Scientist: The target is a tail tube terminator protein, with this sequence: MNYRTSIADALVERLKKDMDGSNPTEFFTNMYGNVSRQTYSFEQINEFPYIAVHVGTETGNYLPSAQQWVYLEIPILIYDKEKDDINMQLEKLIADVKTSIDTGGNLQYTIMKPDGSTIDSEATDMQITSVSTDEGILSPFGFAQVNVTVRYMPLRRALDR

Our starting antibody Fv is: VH: QVQLQQSGPRLVRPSQTLSLTCAISGDSVDNEYSEWSWIRQSPSRGLEWLGRTFLHKKWYNDYAVSVKSRITVNPDTSRNQFTLQLNSVTPEDTALYYCARTSYITEYDEEYYWGQGTLVTVSS VL: QSALTQPASVSGSPGQSITISCTGTSSNIGGGFYVTWYQQHPDKAPKVLLYYNTSRSSGVSSRFSGSKSGNTASLTISGLQAEDQADYHCSSFDESNQEVFGGGTKLTVL

Where is the site?

Colleague: It spans target strands and loops, notably around Ser65, Lys113 to Glu122, and Met153 to Arg161. Numbering is sequential along each chain. Every binding verdict here rests on computed assessments of predicted structures, with nothing measured.

Scientist: What does heavy-chain Y104F do in CDR-H3?

Colleague: Predicted binding is about the same, so the starting design stays. Phenylalanine loses the hydrogen bond to target Arg156 but still rests against it and adds contact with Ala158, suggesting the hydroxyl is dispensable.

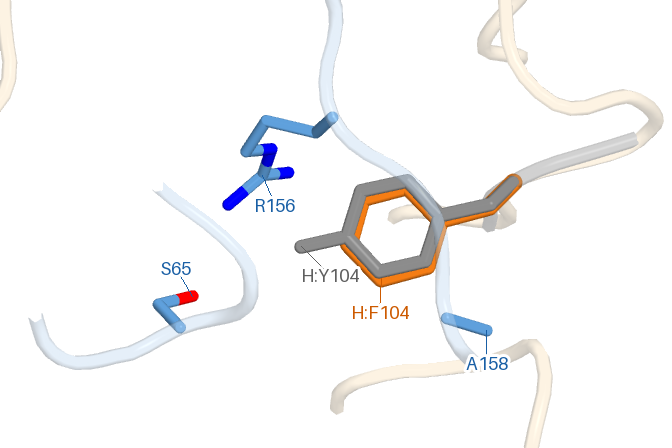
Heavy-chain Y104F, old side chain gray and new orange, with target Ser65, Arg156 and Ala158 in blue. Here and below, any dashes link polar atoms that lie close in one sampled model; the discussion ignores those that don't recur across predictions.

Scientist: And heavy-chain L55N with light-chain Y51W and Y52N?

Colleague: The modelled interface deteriorates sharply, leaving no reliable placement. Light-chain Tyr52 originally lies against target Ile119 and Leu155 and hydrogen-bonds to the Arg156 backbone. The other two positions make little contact, so losing that ring is my suspect.

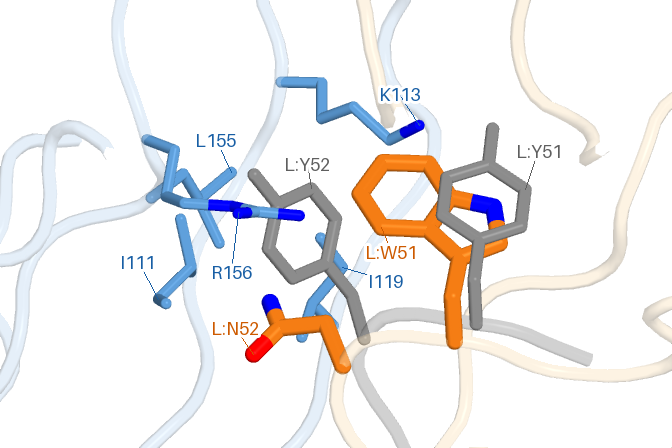
Light-chain Y52N and Y51W on the earlier pose, with target Lys113, Ile119 and Leu155.

Scientist: What about heavy-chain Y108F with light-chain Y34Q and E95V?

Colleague: This candidate is predicted to bind far more weakly, and its position is uncertain. Originally, heavy-chain Tyr108 meets target Lys113, Pro114 and Leu155, light-chain Tyr34 hydrogen-bonds to target Ser121 and Met153, and light-chain Glu95 touches target Trp69. Any of these could matter.

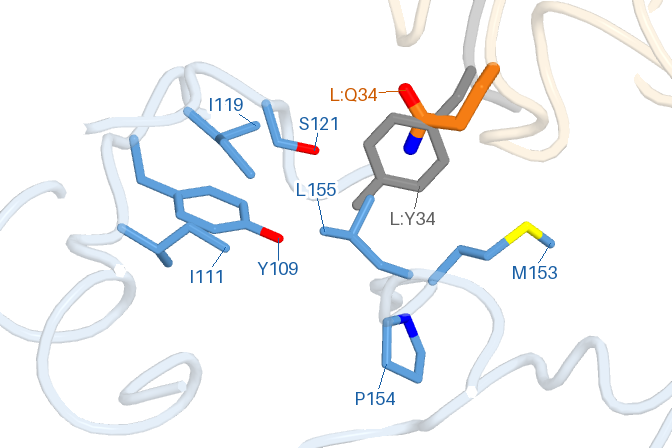
Light-chain Y34Q with target Ser121, Met153 and Leu155.

Scientist: Heavy-chain E35Y, in CDR-H1?

Colleague: The modelled interaction gets much weaker, with no dependable arrangement. Glutamate forms a salt bridge with target Arg156 and a hydrogen bond with Ser65. A bulky, neutral ring probably suits that charged spot poorly.

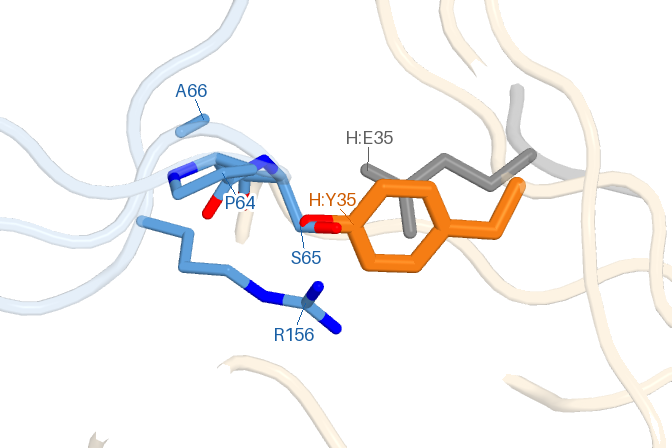
Heavy-chain E35Y on the earlier pose, with target Ser65 and Arg156.

Scientist: How about heavy-chain E107Q with light-chain S55K and N97H?

Colleague: Predicted binding weakens greatly, and the new contacts are unclear. Light-chain Asn97 normally hydrogen-bonds to target Gln67. The other changes make the binder more positive near target Lys113, Arg156 and Arg157, which may be unfavorable.

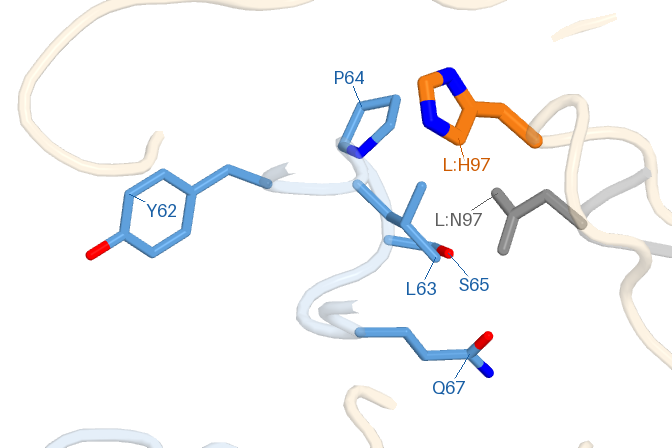
Light-chain N97H with target Pro64 and Gln67.

Scientist: Light-chain N53E, in CDR-L2?

Colleague: It is expected to bind much more weakly, without a settled orientation. Asparagine hydrogen-bonds to the backbone of target Asp120. Glutamate's side chain cannot donate a hydrogen bond and may repel that aspartate.

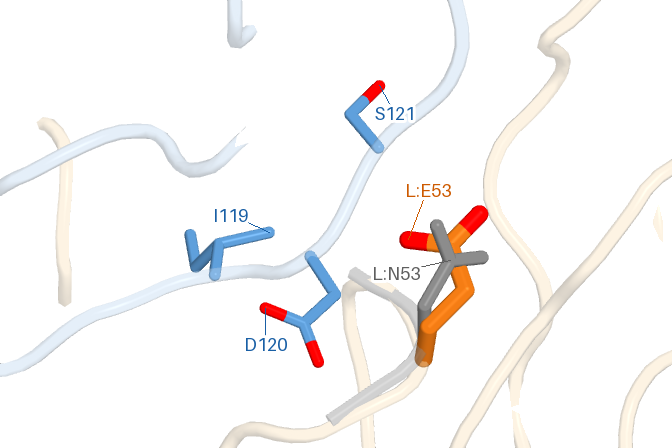
Light-chain N53E on the earlier pose, with target Asp120.

Scientist: And neighboring light-chain Y52S?

Colleague: The modelled interface deteriorates severely and cannot be placed reliably. Serine is probably too short to cover target Ile119 and Leu155 or reach Arg156. This isolates the importance of the tyrosine suspected earlier.

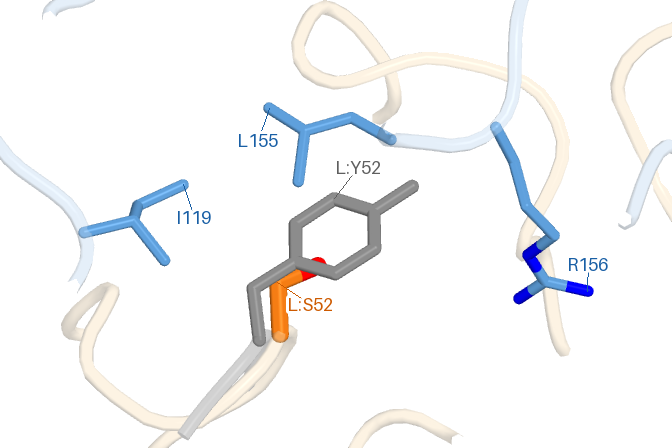
Light-chain Y52S on the earlier pose, with target Ile119, Leu155 and Arg156.

Scientist: What happens with light-chain Y34H and N53G?

Colleague: Far weaker binding is predicted, with uncertain geometry. Histidine may not reproduce tyrosine's hydrogen bonds or its cover over target Met153 and Leu155, while glycine removes the amide beside target Asp120. Their effects cannot be separated.

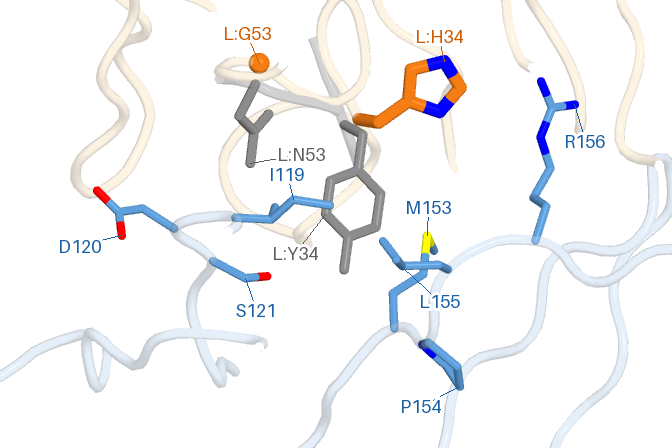
Light-chain Y34H and N53G on the earlier pose, with target Asp120, Ser121 and Met153.

Scientist: Heavy-chain Y108W and E110D, plus light-chain T54P?

Colleague: The modelled interaction becomes far weaker, and no trustworthy complex emerges. Tryptophan could crowd target Lys113 and Pro114, aspartate could lose glutamate's salt bridge to Arg156, and proline could distort CDR-L2 beside target Asp120.

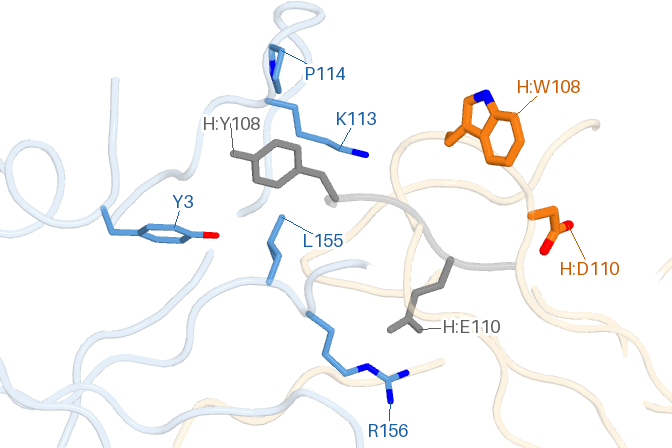
Heavy-chain Y108W and E110D on the earlier pose, with target Lys113, Pro114 and Arg156.

Scientist: Heavy-chain K57P and Y108M, with light-chain G32T?

Colleague: Predicted binding drops steeply, so the start remains the best design so far. With placement unresolved, I can only suggest causes: losing the ring against target Pro114, or straining loops by adding proline and replacing glycine.

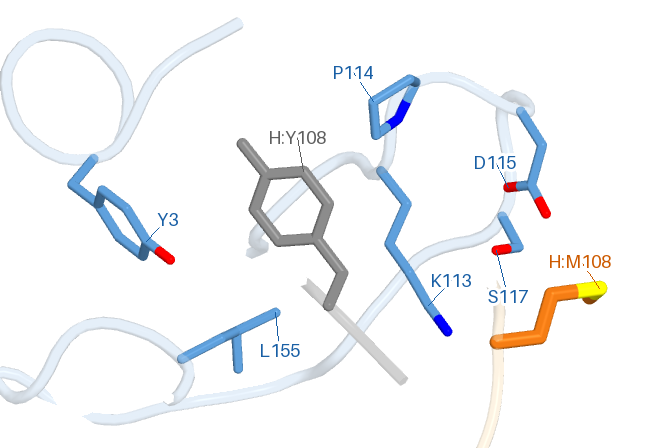
Heavy-chain Y108M on the earlier pose, with target Lys113, Pro114 and Leu155.

Scientist: Heavy-chain F54Y, with light-chain G31P and D94T?

Colleague: The modelled interface improves, and all three carry forward. The tyrosine's hydroxyl offers a polar partner, and a hydrogen bond to target Ser65 appears. Proline trades glycine's backbone hydrogen bond to target Trp69 for contact with Glu122, while threonine grazes Gln67. The binder also shifts: light-chain Glu95 gains a hydrogen bond to target Trp69, and heavy-chain Asp109 loses its salt bridge to target Lys113. No single change can take the credit.

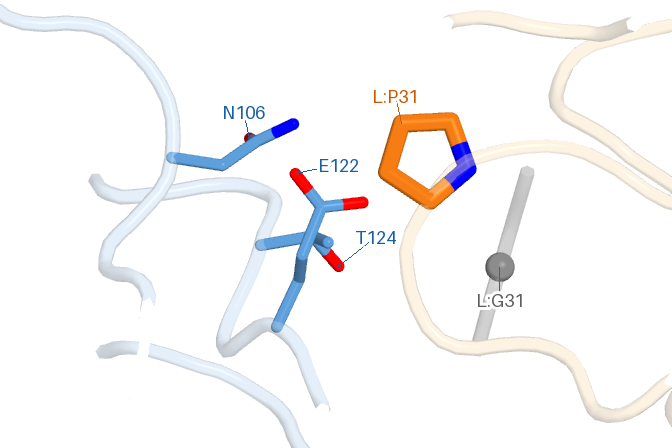
Light-chain G31P, old binder overlaid on the new pose, with target Glu122 and Thr124.

Scientist: What of heavy-chain H56Y with light-chain T54S?

Colleague: That candidate is predicted to bind more tightly, becoming the best design so far. In CDR-H2, tyrosine contacts target Pro64 as histidine does, and neither light-chain residue has a lasting contact. A larger ring might fit proline better, but the contacts don't explain the gain.

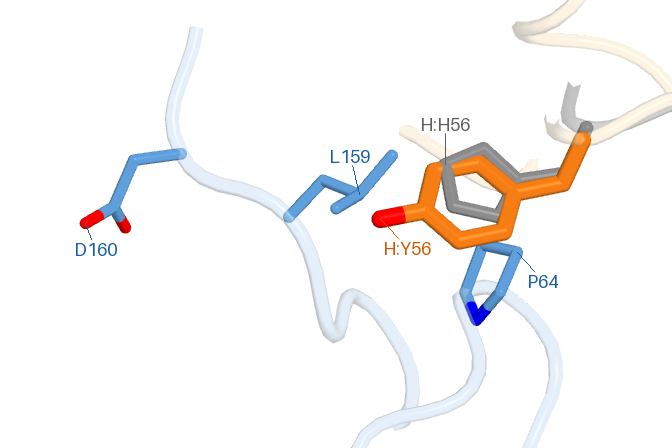
Heavy-chain H56Y with target Pro64, Leu159 and Asp160.

Scientist: Heavy-chain T102L, with light-chain Y34R and N97K?

Colleague: The modelled interaction weakens drastically, leaving the orientation in doubt. The ring against target Met153 and Leu155 disappears, and two positive charges approach an arginine-rich site. Every candidate replacing light-chain Tyr34 fares poorly, though always alongside other changes.

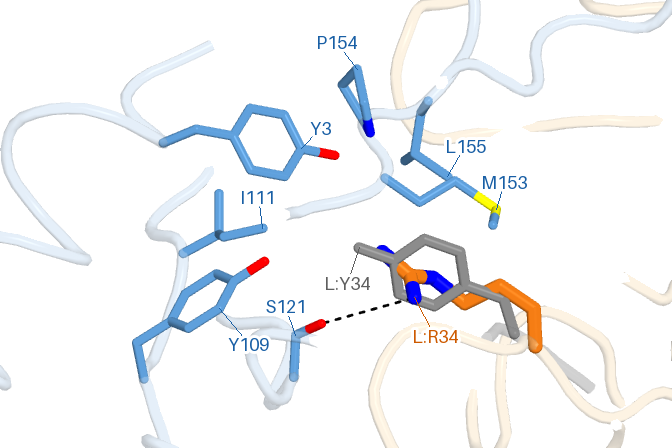
Light-chain Y34R with target Ser121, Met153 and Leu155.

Scientist: Heavy-chain T106N, in CDR-H3?

Colleague: The modelled interaction gets stronger, and the change is kept. Threonine has no consistent contact, and asparagine only brushes target Arg157. The benefit may be indirect, since heavy-chain Arg52 gains a hydrogen bond to the target's Ser65 backbone and heavy-chain Tyr104 settles against target Arg156.

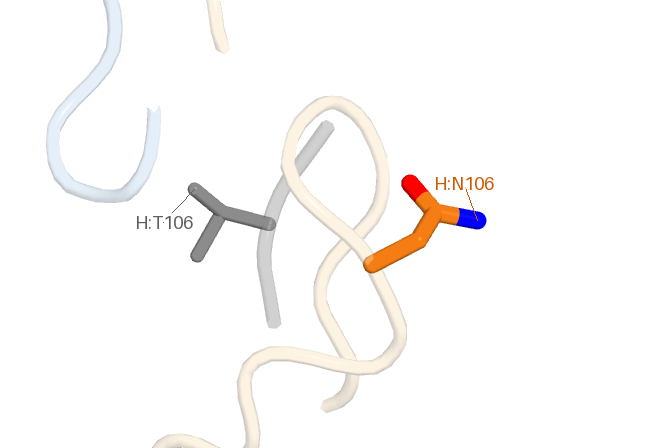
Heavy-chain T106N, old binder overlaid on the new pose, with no target residue close enough to draw.

Scientist: Light-chain P31G and S55I?

Colleague: Binding is predicted to be much weaker, so neither is kept. The restored glycine swaps contact with target Glu122 for a backbone hydrogen bond to Arg151, and isoleucine leans on Ile119. The binder shifts, and heavy-chain Glu32 loses its backbone hydrogen bond to target Arg157. The new contacts apparently don't repay the rearrangement.

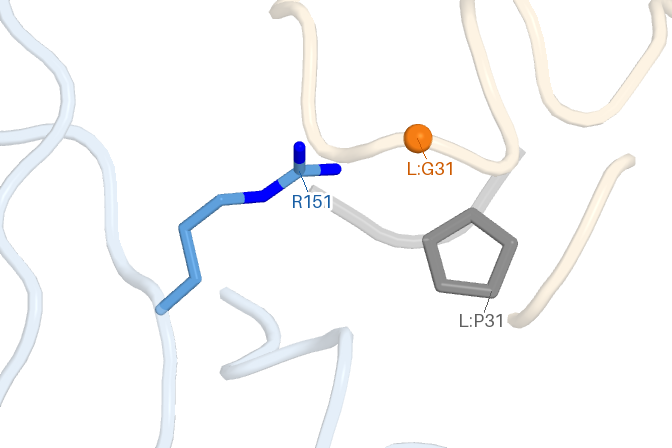
Light-chain P31G, old binder overlaid on the new pose, with target Arg151.

Scientist: Heavy-chain S34W, in CDR-H1?

Colleague: The modelled interface deteriorates, so serine stays. Serine skims target Arg157, and tryptophan merely skims Arg161. Its bulk may drive the accompanying shift, which adds contacts elsewhere but costs heavy-chain Arg52 and Tyr104 their hydrogen bonds to target Ser65 and Arg156.

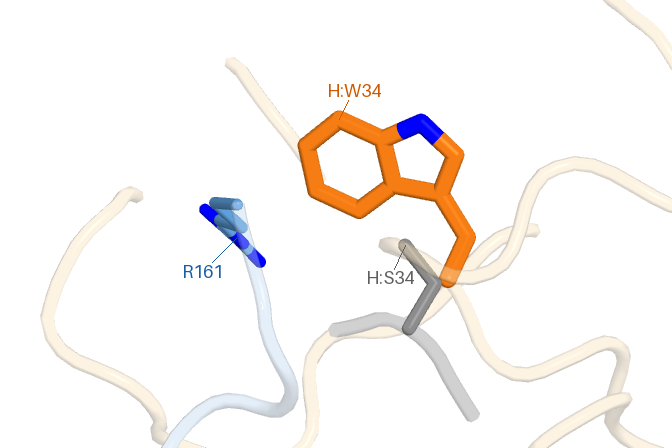
Heavy-chain S34W with target Arg161.

Scientist: Heavy-chain E110D by itself?

Colleague: It is predicted to bind more weakly and is dropped. The salt bridge to target Arg156 vanishes, along with hydrogen bonds elsewhere to Ser65 and Arg157. Aspartate keeps the charge but, one carbon shorter, probably lacks the reach.

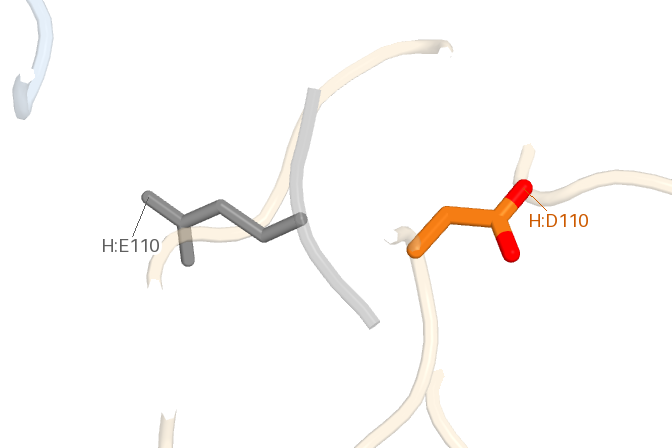
Heavy-chain E110D, old binder overlaid on the new pose, with no target residue near enough to show.

Scientist: Which design is best overall?

Colleague: The one combining heavy-chain F54Y, H56Y and T106N with light-chain G31P, T54S and D94T. Its interface is confidently modelled, and it is predicted to bind far more tightly than the start.

Its sequence is: VH: QVQLQQSGPRLVRPSQTLSLTCAISGDSVDNEYSEWSWIRQSPSRGLEWLGRTYLYKKWYNDYAVSVKSRITVNPDTSRNQFTLQLNSVTPEDTALYYCARTSYINEYDEEYYWGQGTLVTVSS VL: QSALTQPASVSGSPGQSITISCTGTSSNIGPGFYVTWYQQHPDKAPKVLLYYNSSRSSGVSSRFSGSKSGNTASLTISGLQAEDQADYHCSSFTESNQEVFGGGTKLTVL

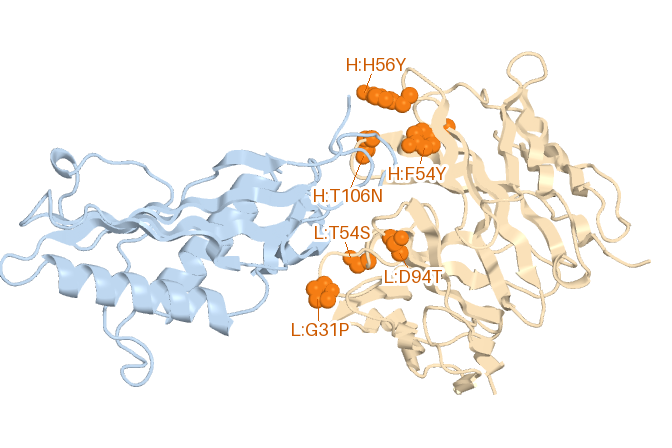
The final complex, target pale blue and binder pale orange, with changed side chains as orange spheres.

Scientist: So what does this target want from a binder?

Colleague: The predictions favor acidic partners for its basic residues: heavy-chain Glu35 and Glu110 for target Arg156, and heavy-chain Asp109, whose salt bridge returns in the final design, for target Lys113. They favor light-chain Tyr52, and probably Tyr34, to cover the target's Ile119, Met153 and Leu155 patch while hydrogen-bonding to its backbone.

With less certainty, because those changes come in groups, they favor heavy-chain Tyr54 and Tyr56 around target Pro64 and Ser65, heavy-chain Tyr108 against target Pro114, and light-chain Pro31 beside target Glu122. Heavy-chain Asn106 helps despite minimal contact.

They argue against shrinking light-chain Tyr52, placing glutamate at light-chain 53, shortening or removing the acids facing target Arg156, and putting a bulky ring at heavy-chain 34.